The target is a CooT family nickel-binding protein from a Candidatus Bathyarchaeota archaeon. Its binding site combines a largely hydrophobic helical face with neighbouring strands and a loop near the N-terminus.

Target sequence: MAWGRVMCEFKVYLRDSLSGDRLVAEEIVRVKRRGDKLILSDILGVRKVFNGFIDEVDVSKEHIRILDDPFLAKLAEVLGLYYGYLEGEGKDRLEEAVKELNDAFPRLIGEVKGS

The starting design is an 82-residue minibinder whose two main helices are joined by a long loop.

Starting sequence: SAAARALLARAVRAIVREIMNQNILFGPPGSPKSLNEGFPSSSPEDKRKFAELFERKVRETAPEFDKLDRPFLELLLGAFFN

Backbone model:
């Protein structure tokens, strides 16, 4: 029984920079990252998928906040591949993901917005 | 540029910390083990104790994750600025 007793069933909010948080999932008991995607599973086993980054986990309020930010999601993917490389996995996927990040978001990383 | 590197460093630290929180609460990728599962009660008192337990686990685990964010940041700096 994968969905037996749990301590927390989370409400998950997507942060919109202009309008604040929007509720996008309820009764979430498990969160898994697969590459640049987050997979949320509710108490019934229904899955929702986001290209995003978890910005906050508040266990006391049973809230999770996700940023819909493809740069941060890709960065989280790269970190996961880095952990795998440290544990003995090959580095080819890590190097490819770093190149994808660098190619896709050069202005975010390489430019100073204060000028 | 120094400002771009500072922004990257803050982003890296935030990501490492949130991945740590996810791993503590829901288990690492590919693992069924998690802090959130298998409890006999979900009373308000038990949930408060659980939140305290989570915060303690975060504090105990943070040094191991802090050791990882600098090498990861150096990897990205090499890729982006070299």
């Amino acid at each position: 029984m994968a969905w037996g007793r749990v301590m927390c069933e989370f409400k998950v909010y997507l942060r919109d920079s202009l309008s604040g948080d929007r509720l996008v999932a309820e009764e979430i008991v498990r969160v898994k990252r697969r590459g640049d995607k987050l997979i949320l599973s509710d108490i019934l086993g229904v899955r929702k998928v986001f290209n995003g980054f978890i910005d906050e986990v508040d266990v006391s309020k049973e809230h999770i906040r996700i940023l819909d930010d493809p740069f941060l999601a890709k960065l989280a993917e790269v970190l996961g591949l880095y952990y795998g490389y440290l544990e003995g996995e090959g580095k080819d996927r890590l190097e490819e993901a770093v190149k994808e990040l660098n190619d896709a978001f050069p202005r975010l990383i390489g430019e100073v917005k204060g000028s | 540029s120094a400002a771009a590197r500072a922004l990257l460093a803050r982003a890296v630290r935030a990501i490492v910390r949130e991945i740590m929180n996810q791993n503590i609460l829901f288990g690492p990728p590919g693992s069924p083990k998690s802090l959130n599962e298998g409890f006999p009660s979900s009373s308000p008192e038990d949930k408060r104790k659980f939140a305290e337990l989570f915060e303690r686990k975060v504090r105990e685990t943070a040094p191991e994750f802090d050791k990882l964010d600098r090498p990861f940041l150096e990897l990205l700096l090499g890729a982006f600025f070299n």

All structures and outcomes here are computed, and no affinity is measured. Each trial is compared with the template, the best design up to that point, which is initially the starting design.

## Trial 1: Asn23

Swapping asparagine 23 to glutamine leaves the binder's predicted hold on the target much looser. Asn23, in the first helix, has no steady target contact, yet the variant cannot be placed with confidence. The contacts do not explain why one extra methylene matters.

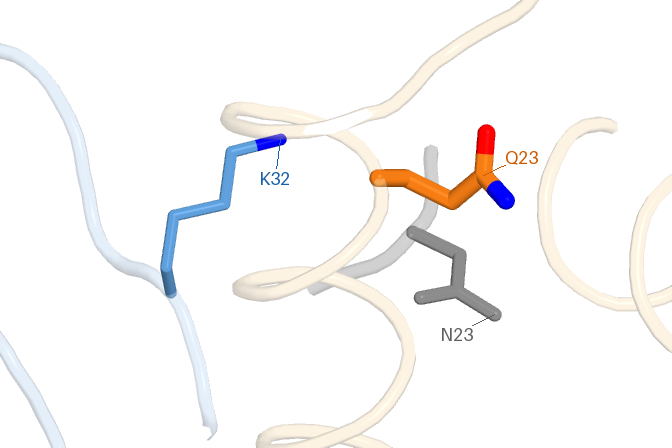
Asparagine 23 to glutamine, overlaid on the template pose with target Lys32, showing the old side chain in gray, the new in orange and the target in blue. Only one of the repeated predictions is pictured each time, with dashes for its possible hydrogen bonds; the text follows the consensus of the predictions, so the two can differ.

## Trial 2: Ile15

In terms of predicted binding, isoleucine 15 to alanine is a large step backward. Ile15 sits in the first helix against target Phe53, Leu75, Ala76 and Leu79, whereas the variant has no reliable pose. In this template, a methyl group may leave too much of that hydrophobic patch uncovered.

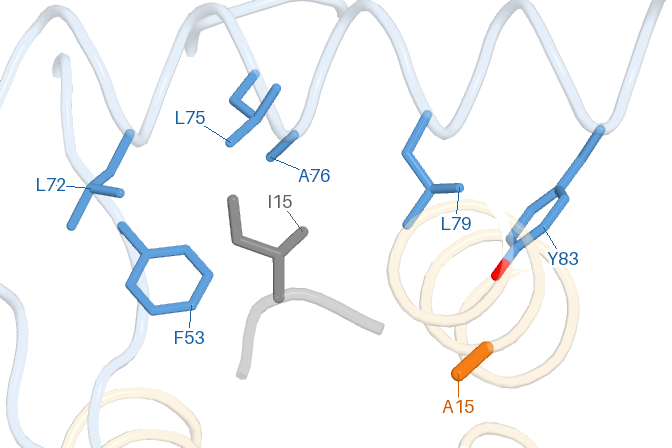
Isoleucine 15 to alanine, overlaid on the template pose with target Phe53, Leu75, Ala76 and Leu79.

## Trial 3: Asn21

Asparagine 21 to aspartate appears to hurt predicted binding severely. This first-helix residue has no lasting target contact, and the variant's placement is uncertain. Since the side chains are nearly identical in shape, the added negative charge is a plausible cause.

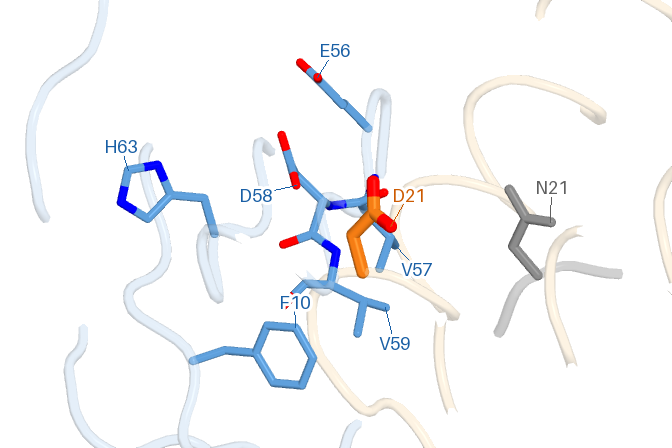
Asparagine 21 to aspartate, overlaid on the template pose with target Glu56, Val57 and Asp58.

## Trial 4: Asn21 and Asn23

With asparagine 21 to aspartate and asparagine 23 to glutamine together, the binder is expected to bind far less strongly. Neither original residue touches the target consistently, and no dependable pose emerges. Each swap is damaging alone, and neither compensates for the other.

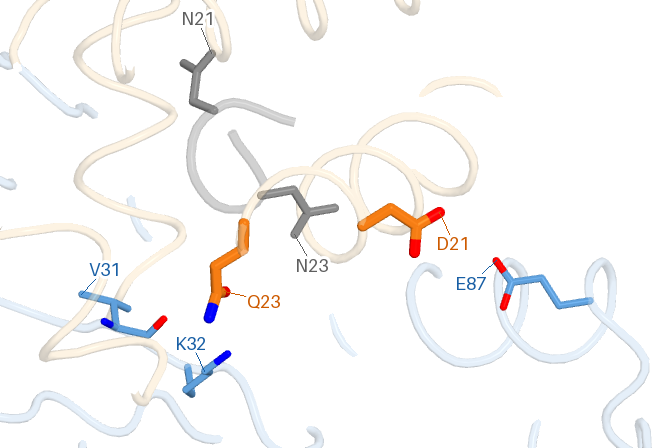
Asparagine 21 to aspartate and asparagine 23 to glutamine, overlaid on the template pose with target Val31, Lys32 and Glu87.

## Trial 5: Ile19 and Asn21

The effect of isoleucine 19 to phenylalanine with asparagine 21 to aspartate is to weaken modelled binding greatly. Ile19, in the first helix, rests on target Leu79 and Tyr83, but the variant's position is unresolved. Asp21 alone produces such a loss, so the phenylalanine cannot be judged here.

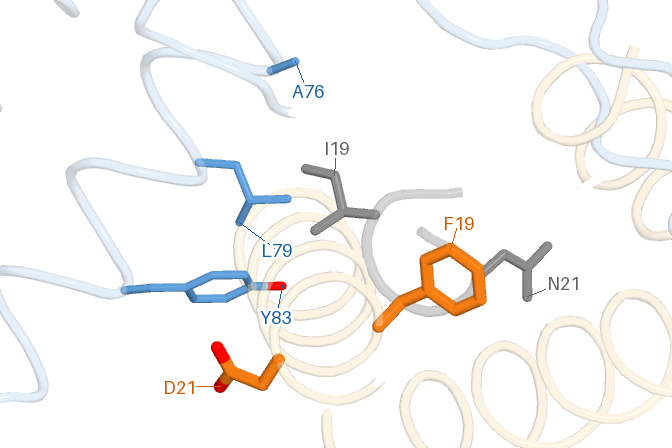
Isoleucine 19 to phenylalanine and asparagine 21 to aspartate, overlaid on the template pose with target Ala76, Leu79 and Tyr83.

## Trial 6: Pro40 and Pro71

The variant combining proline 40 to aspartate and proline 71 to aspartate is a much weaker predicted binder. The backbone of Pro40, in the loop, hydrogen-bonds to target Arg5, while Pro71, in the second helix, grazes target Tyr82. The variant has no settled pose. Losing proline's rigidity could disturb the loop, but neither swap is isolated.

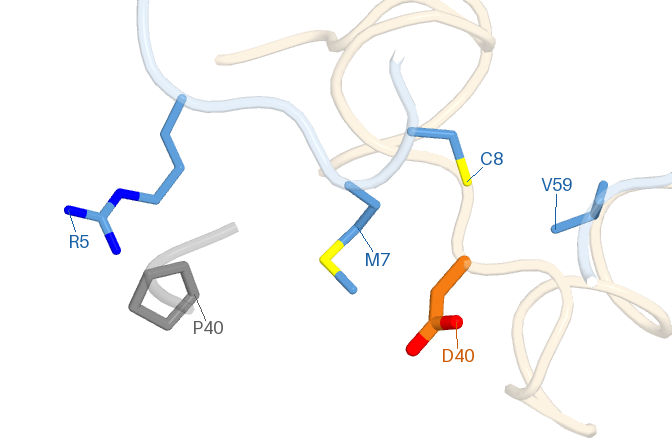
Proline 40 to aspartate, overlaid on the template pose with target Arg5, Met7 and Cys8.

## Trial 7: Phe26

Phenylalanine 26 to aspartate greatly loosens the binder's computed grip. Phe26 reaches from the loop to target Phe10, Val29, Arg30, Val31 and Ile64, and the variant cannot be docked confidently. A short carboxylate probably cannot replace a ring on this mostly nonpolar surface, where shedding its water would be costly.

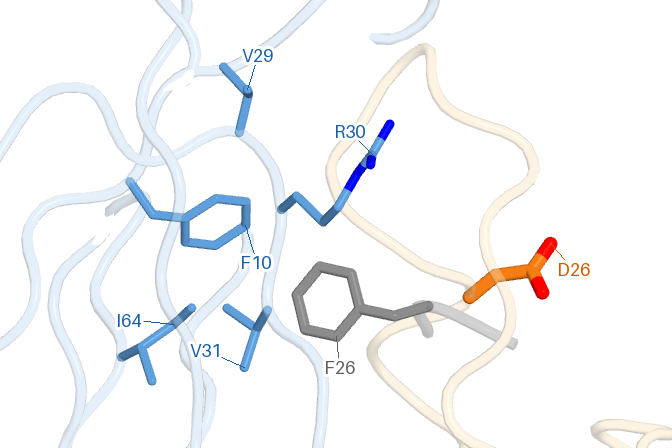
Phenylalanine 26 to aspartate, with target Phe10, Val29, Arg30, Val31 and Ile64.

## Trial 8: Pro28

For predicted binding, proline 28 to glutamine is a major setback. The backbone of Pro28 hydrogen-bonds to target Lys32, and the variant lacks a trustworthy pose. Glutamine could make the same backbone bond, so proline may matter chiefly by constraining the loop.

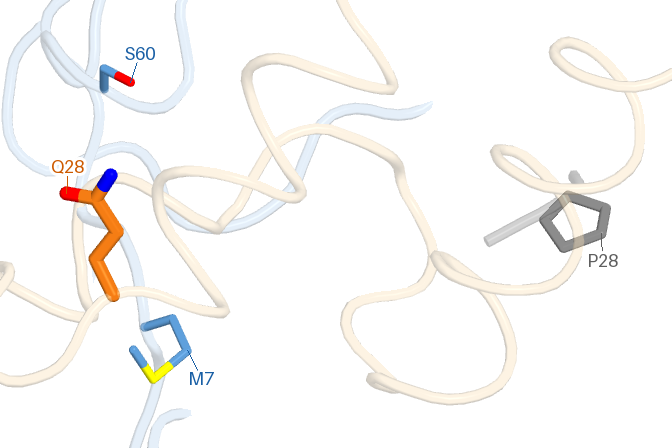
Proline 28 to glutamine, overlaid on the template pose with target Met7 and Ser60.

## Trial 9: Met20

Methionine 20 to glutamine seems very harmful to modelled binding. Met20, in the first helix, makes no persistent target contact, yet the variant's placement becomes doubtful. The contacts offer no explanation, although a polar amide might disturb the binder's own packing.

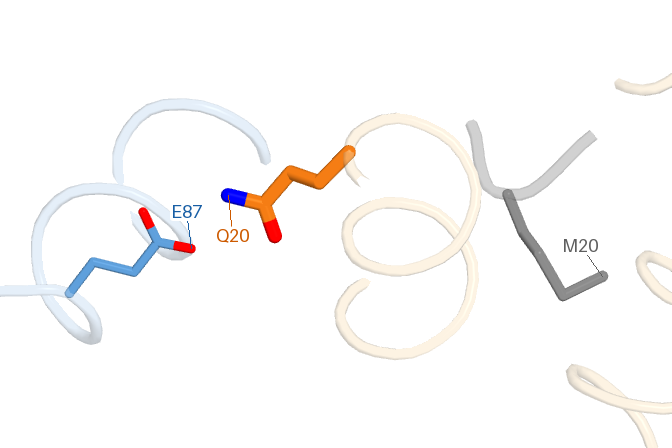
Methionine 20 to glutamine, overlaid on the template pose with target Glu87.

## Trial 10: Asp66 and Pro71

If the binder receives aspartate 66 to glutamate and proline 71 to aspartate, it is predicted to bind much less strongly. In the second helix, Asp66 has no stable target contact and Pro71 only brushes target Tyr82. No convincing pose results, and these sparse contacts identify neither swap as the cause.

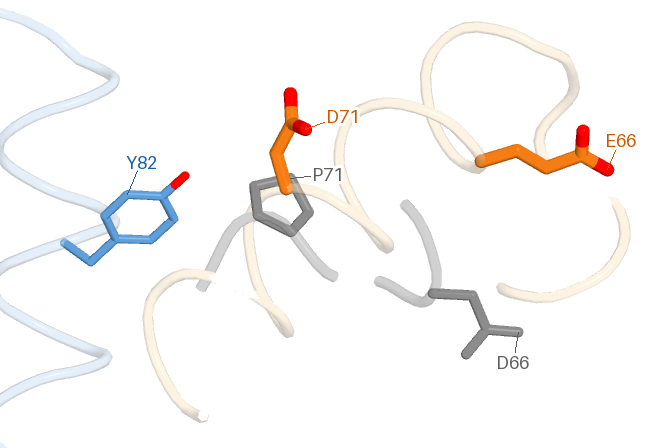
Aspartate 66 to glutamate and proline 71 to aspartate, overlaid on the template pose with target Tyr82.

## Trial 11: Gln22

The effect of glutamine 22 to leucine is to strengthen predicted binding. Gln22, in the first helix, lies against target Ile54; leucine keeps that contact and adds target Val31. A nonpolar side chain probably suits these aliphatic neighbours better than an amide. The gain comes although binder Pro28 loses its bond to target Lys32, and binder Phe39 and Lys47 leave target Met7. Leu22 is carried into the template.

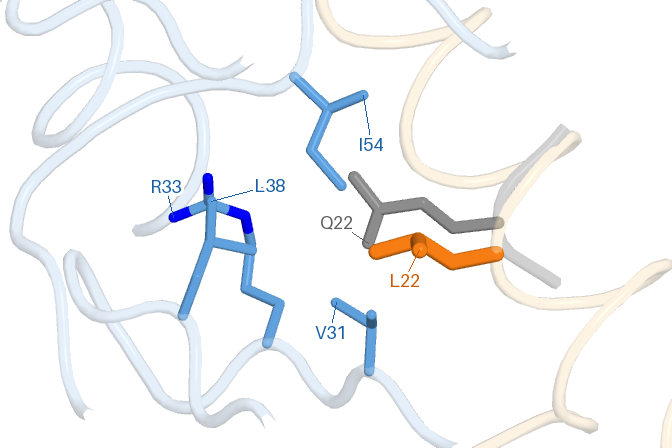
Glutamine 22 to leucine, with target Val31, Arg33, Leu38 and Ile54.

## Trial 12: Asn21

As a variant of the new template, asparagine 21 to aspartate is a far weaker predicted binder. Asn21 now lightly touches target Val57, while the aspartate variant again has no reliable pose. Val57 lies among acidic target residues, so charge repulsion could account for every Asp21 result.

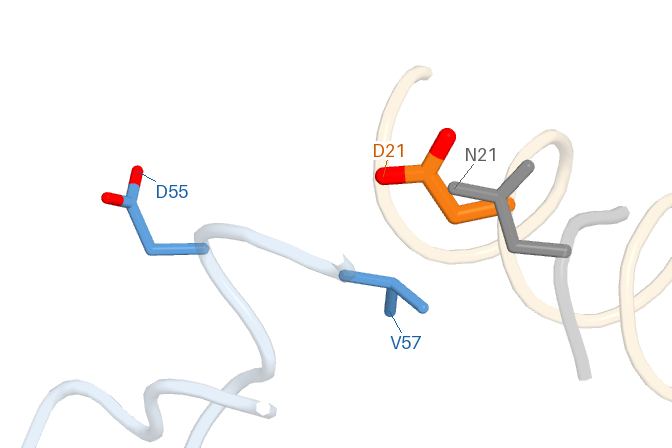
Asparagine 21 to aspartate, with target Asp55 and Val57.

## Trial 13: Phe54

Phenylalanine 54 to arginine leaves the modelled hold on the target far looser. Phe54, in the second helix, covers target Val59, and the variant cannot be positioned with confidence. A flexible, charged side chain is probably a poor partner for valine's methyl groups.

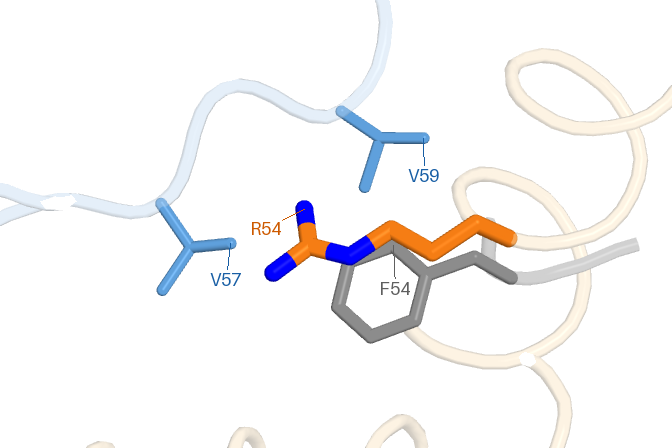
Phenylalanine 54 to arginine, with target Val57 and Val59.

## Trial 14: Ser1

In terms of computed binding, serine 1 to threonine is a step backward. The N-terminal serine makes a backbone-to-backbone hydrogen bond with target Glu111, and both touches and hydrogen-bonds to target Ser115. Threonine retains only the Glu111 bond, and binder Phe26 loses target Ile64. The branched side chain may fit less easily against the target's tail.

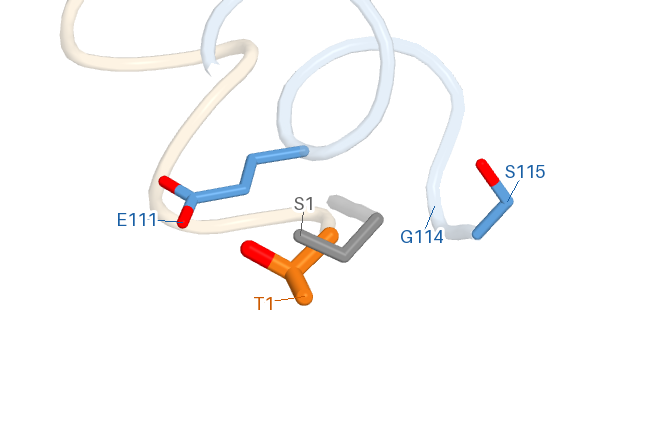
Serine 1 to threonine, with target Glu111, Gly114 and Ser115.

## Trial 15: Phe72 and Phe81

Phenylalanine 72 to isoleucine with phenylalanine 81 to tyrosine appears to hurt predicted binding badly. In the second helix, Phe72 contacts target Leu79 and Tyr82, but isoleucine reaches only Leu79. Phe81 rests on target Lys113, which tyrosine scarcely touches. New contacts from binder Leu25 to target Phe10 and binder Ala51 to target Val59 do not compensate. Lost aromatic packing at position 72 is a plausible cause, though either swap could be responsible.

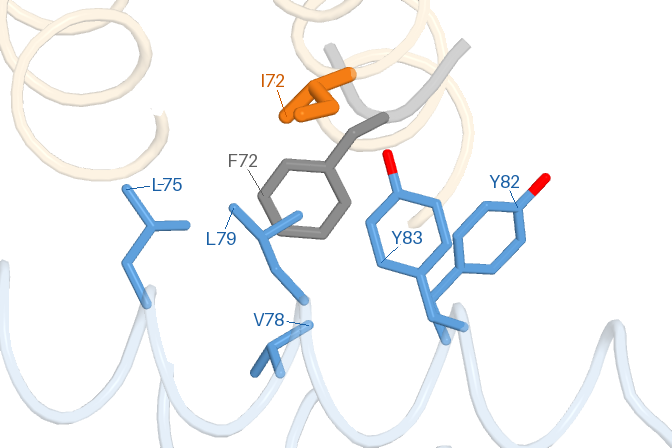
Phenylalanine 72 to isoleucine, with target Leu75, Val78, Leu79 and Tyr82.

## Trial 16: Ile19

If edited by isoleucine 19 to phenylalanine, the binder is expected to bind more strongly. Ile19 touches only target Leu79 in this template, whereas the longer ring also reaches target Tyr83, probably a favourable aromatic pairing. Binder Arg5 gains a hydrogen bond to target Ser115, while binder Leu22 and Phe26 lose target Ile54 and Ile64, respectively. The result suggests that Asp21 drove the loss in trial 5. Phe19 joins Leu22 in the template.

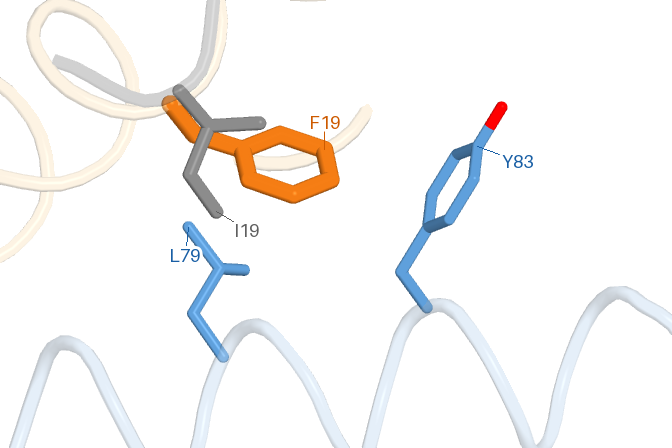
Isoleucine 19 to phenylalanine, with target Leu79 and Tyr83.

## Trial 17: Phe26

The effect of phenylalanine 26 to leucine is to weaken predicted binding sharply. Phe26 here lies on target Phe10, Val29, Arg30 and Val31, with its backbone hydrogen-bonded to target Lys32. The leucine variant has no dependable pose, suggesting that hydrophobicity is insufficient without a broad, flat ring.

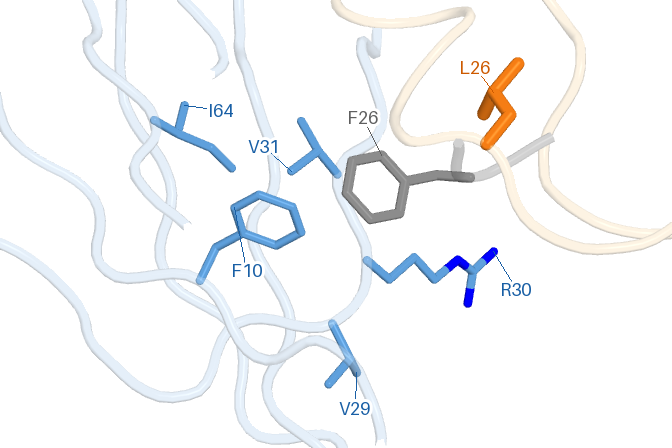
Phenylalanine 26 to leucine, with target Phe10, Val29, Arg30, Val31 and Ile64.

## Trial 18: Phe26

The variant with phenylalanine 26 to tyrosine is a much weaker binder in the model. The ring that meets the target's strands is preserved, yet no secure pose is found. The hydroxyl may lack room or a polar partner. Together, the three replacements suggest that this pocket selects for both shape and nonpolar character.

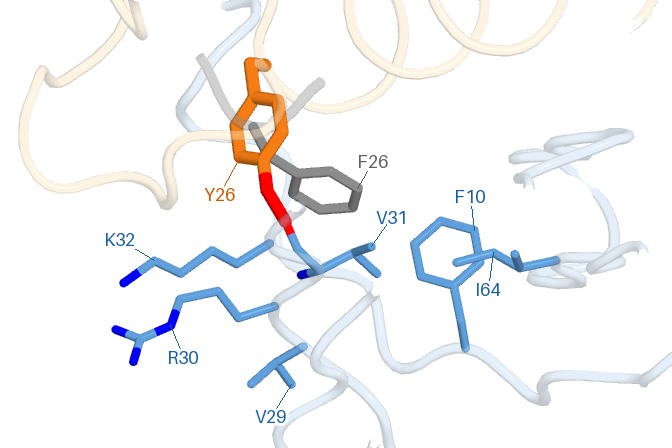
Phenylalanine 26 to tyrosine, with target Phe10, Val29, Val31, Lys32 and Ile64.

## Trial 19: Ile15 and Pro71

Isoleucine 15 to alanine with proline 71 to aspartate leaves the predicted hold on the target tighter. Of isoleucine's target partners, Phe53, Leu75, Ala76 and Leu79, alanine keeps only Leu75. Asp71, like proline, just skims target Tyr82. Binder Asn21 now packs against target Val57, and binder Leu68 gains target Leu79 and Tyr82. Binder Arg5 loses its bond to target Ser115, and binder Leu76 leaves target Leu75.

Both swaps appeared earlier in much poorer variants, so context evidently matters. With Phe19 and Leu22 present, a smaller residue 15 may let the helices settle differently, but neither swap can be credited alone. Both are kept.

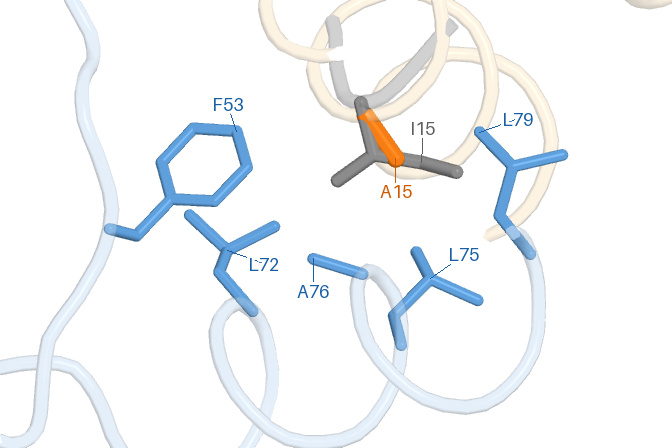
Isoleucine 15 to alanine, with target Phe53, Leu75, Ala76 and Leu79.

## What the predictions favor

The best design overall carries Ala15, Phe19, Leu22 and Asp71. It has a confidently modelled interface and is predicted to bind far better than the starting design.

Final sequence: SAAARALLARAVRAAVREFMNLNILFGPPGSPKSLNEGFPSSSPEDKRKFAELFERKVRETAPEFDKLDRDFLELLLGAFFN

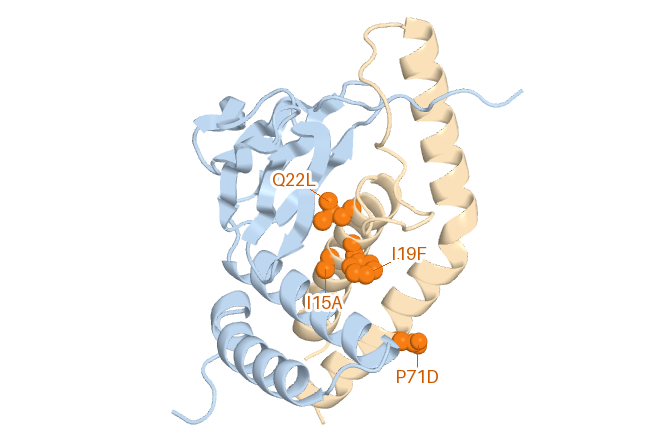
The final complex, with the target pale blue, the binder pale orange and side chains that differ from the start as orange spheres.

On the target's helical face, the predictions favor broad hydrophobic coverage. Binder Phe19 spans target Leu79 and Tyr83, while binder Leu68 and Phe72 share target Leu79 and Tyr82. Binder Phe80 also lies on target Leu101 and Phe105, though it is never varied.

On the strands, the favored residues are phenylalanine at binder position 26, leucine at 22 beside target Val31, and phenylalanine at 54 over target Val59. Untested polar contacts complete the interface, including salt bridges from binder Glu18, Glu37 and Lys47 to target Arg33, Arg5 and Glu62, respectively, and backbone bonds from binder Phe39 to the target's N-terminal loop.

The predictions argue against aspartate at binder position 21, charge at 26 or 54, and even leucine or tyrosine at 26. They also favor retaining binder Ser1, Met20, Asn23 and Pro28, despite their modest or absent target contacts. Alanine at 15 is favored only in the company of Phe19, Leu22 and Asp71, so side-chain size there is best judged against the surrounding design.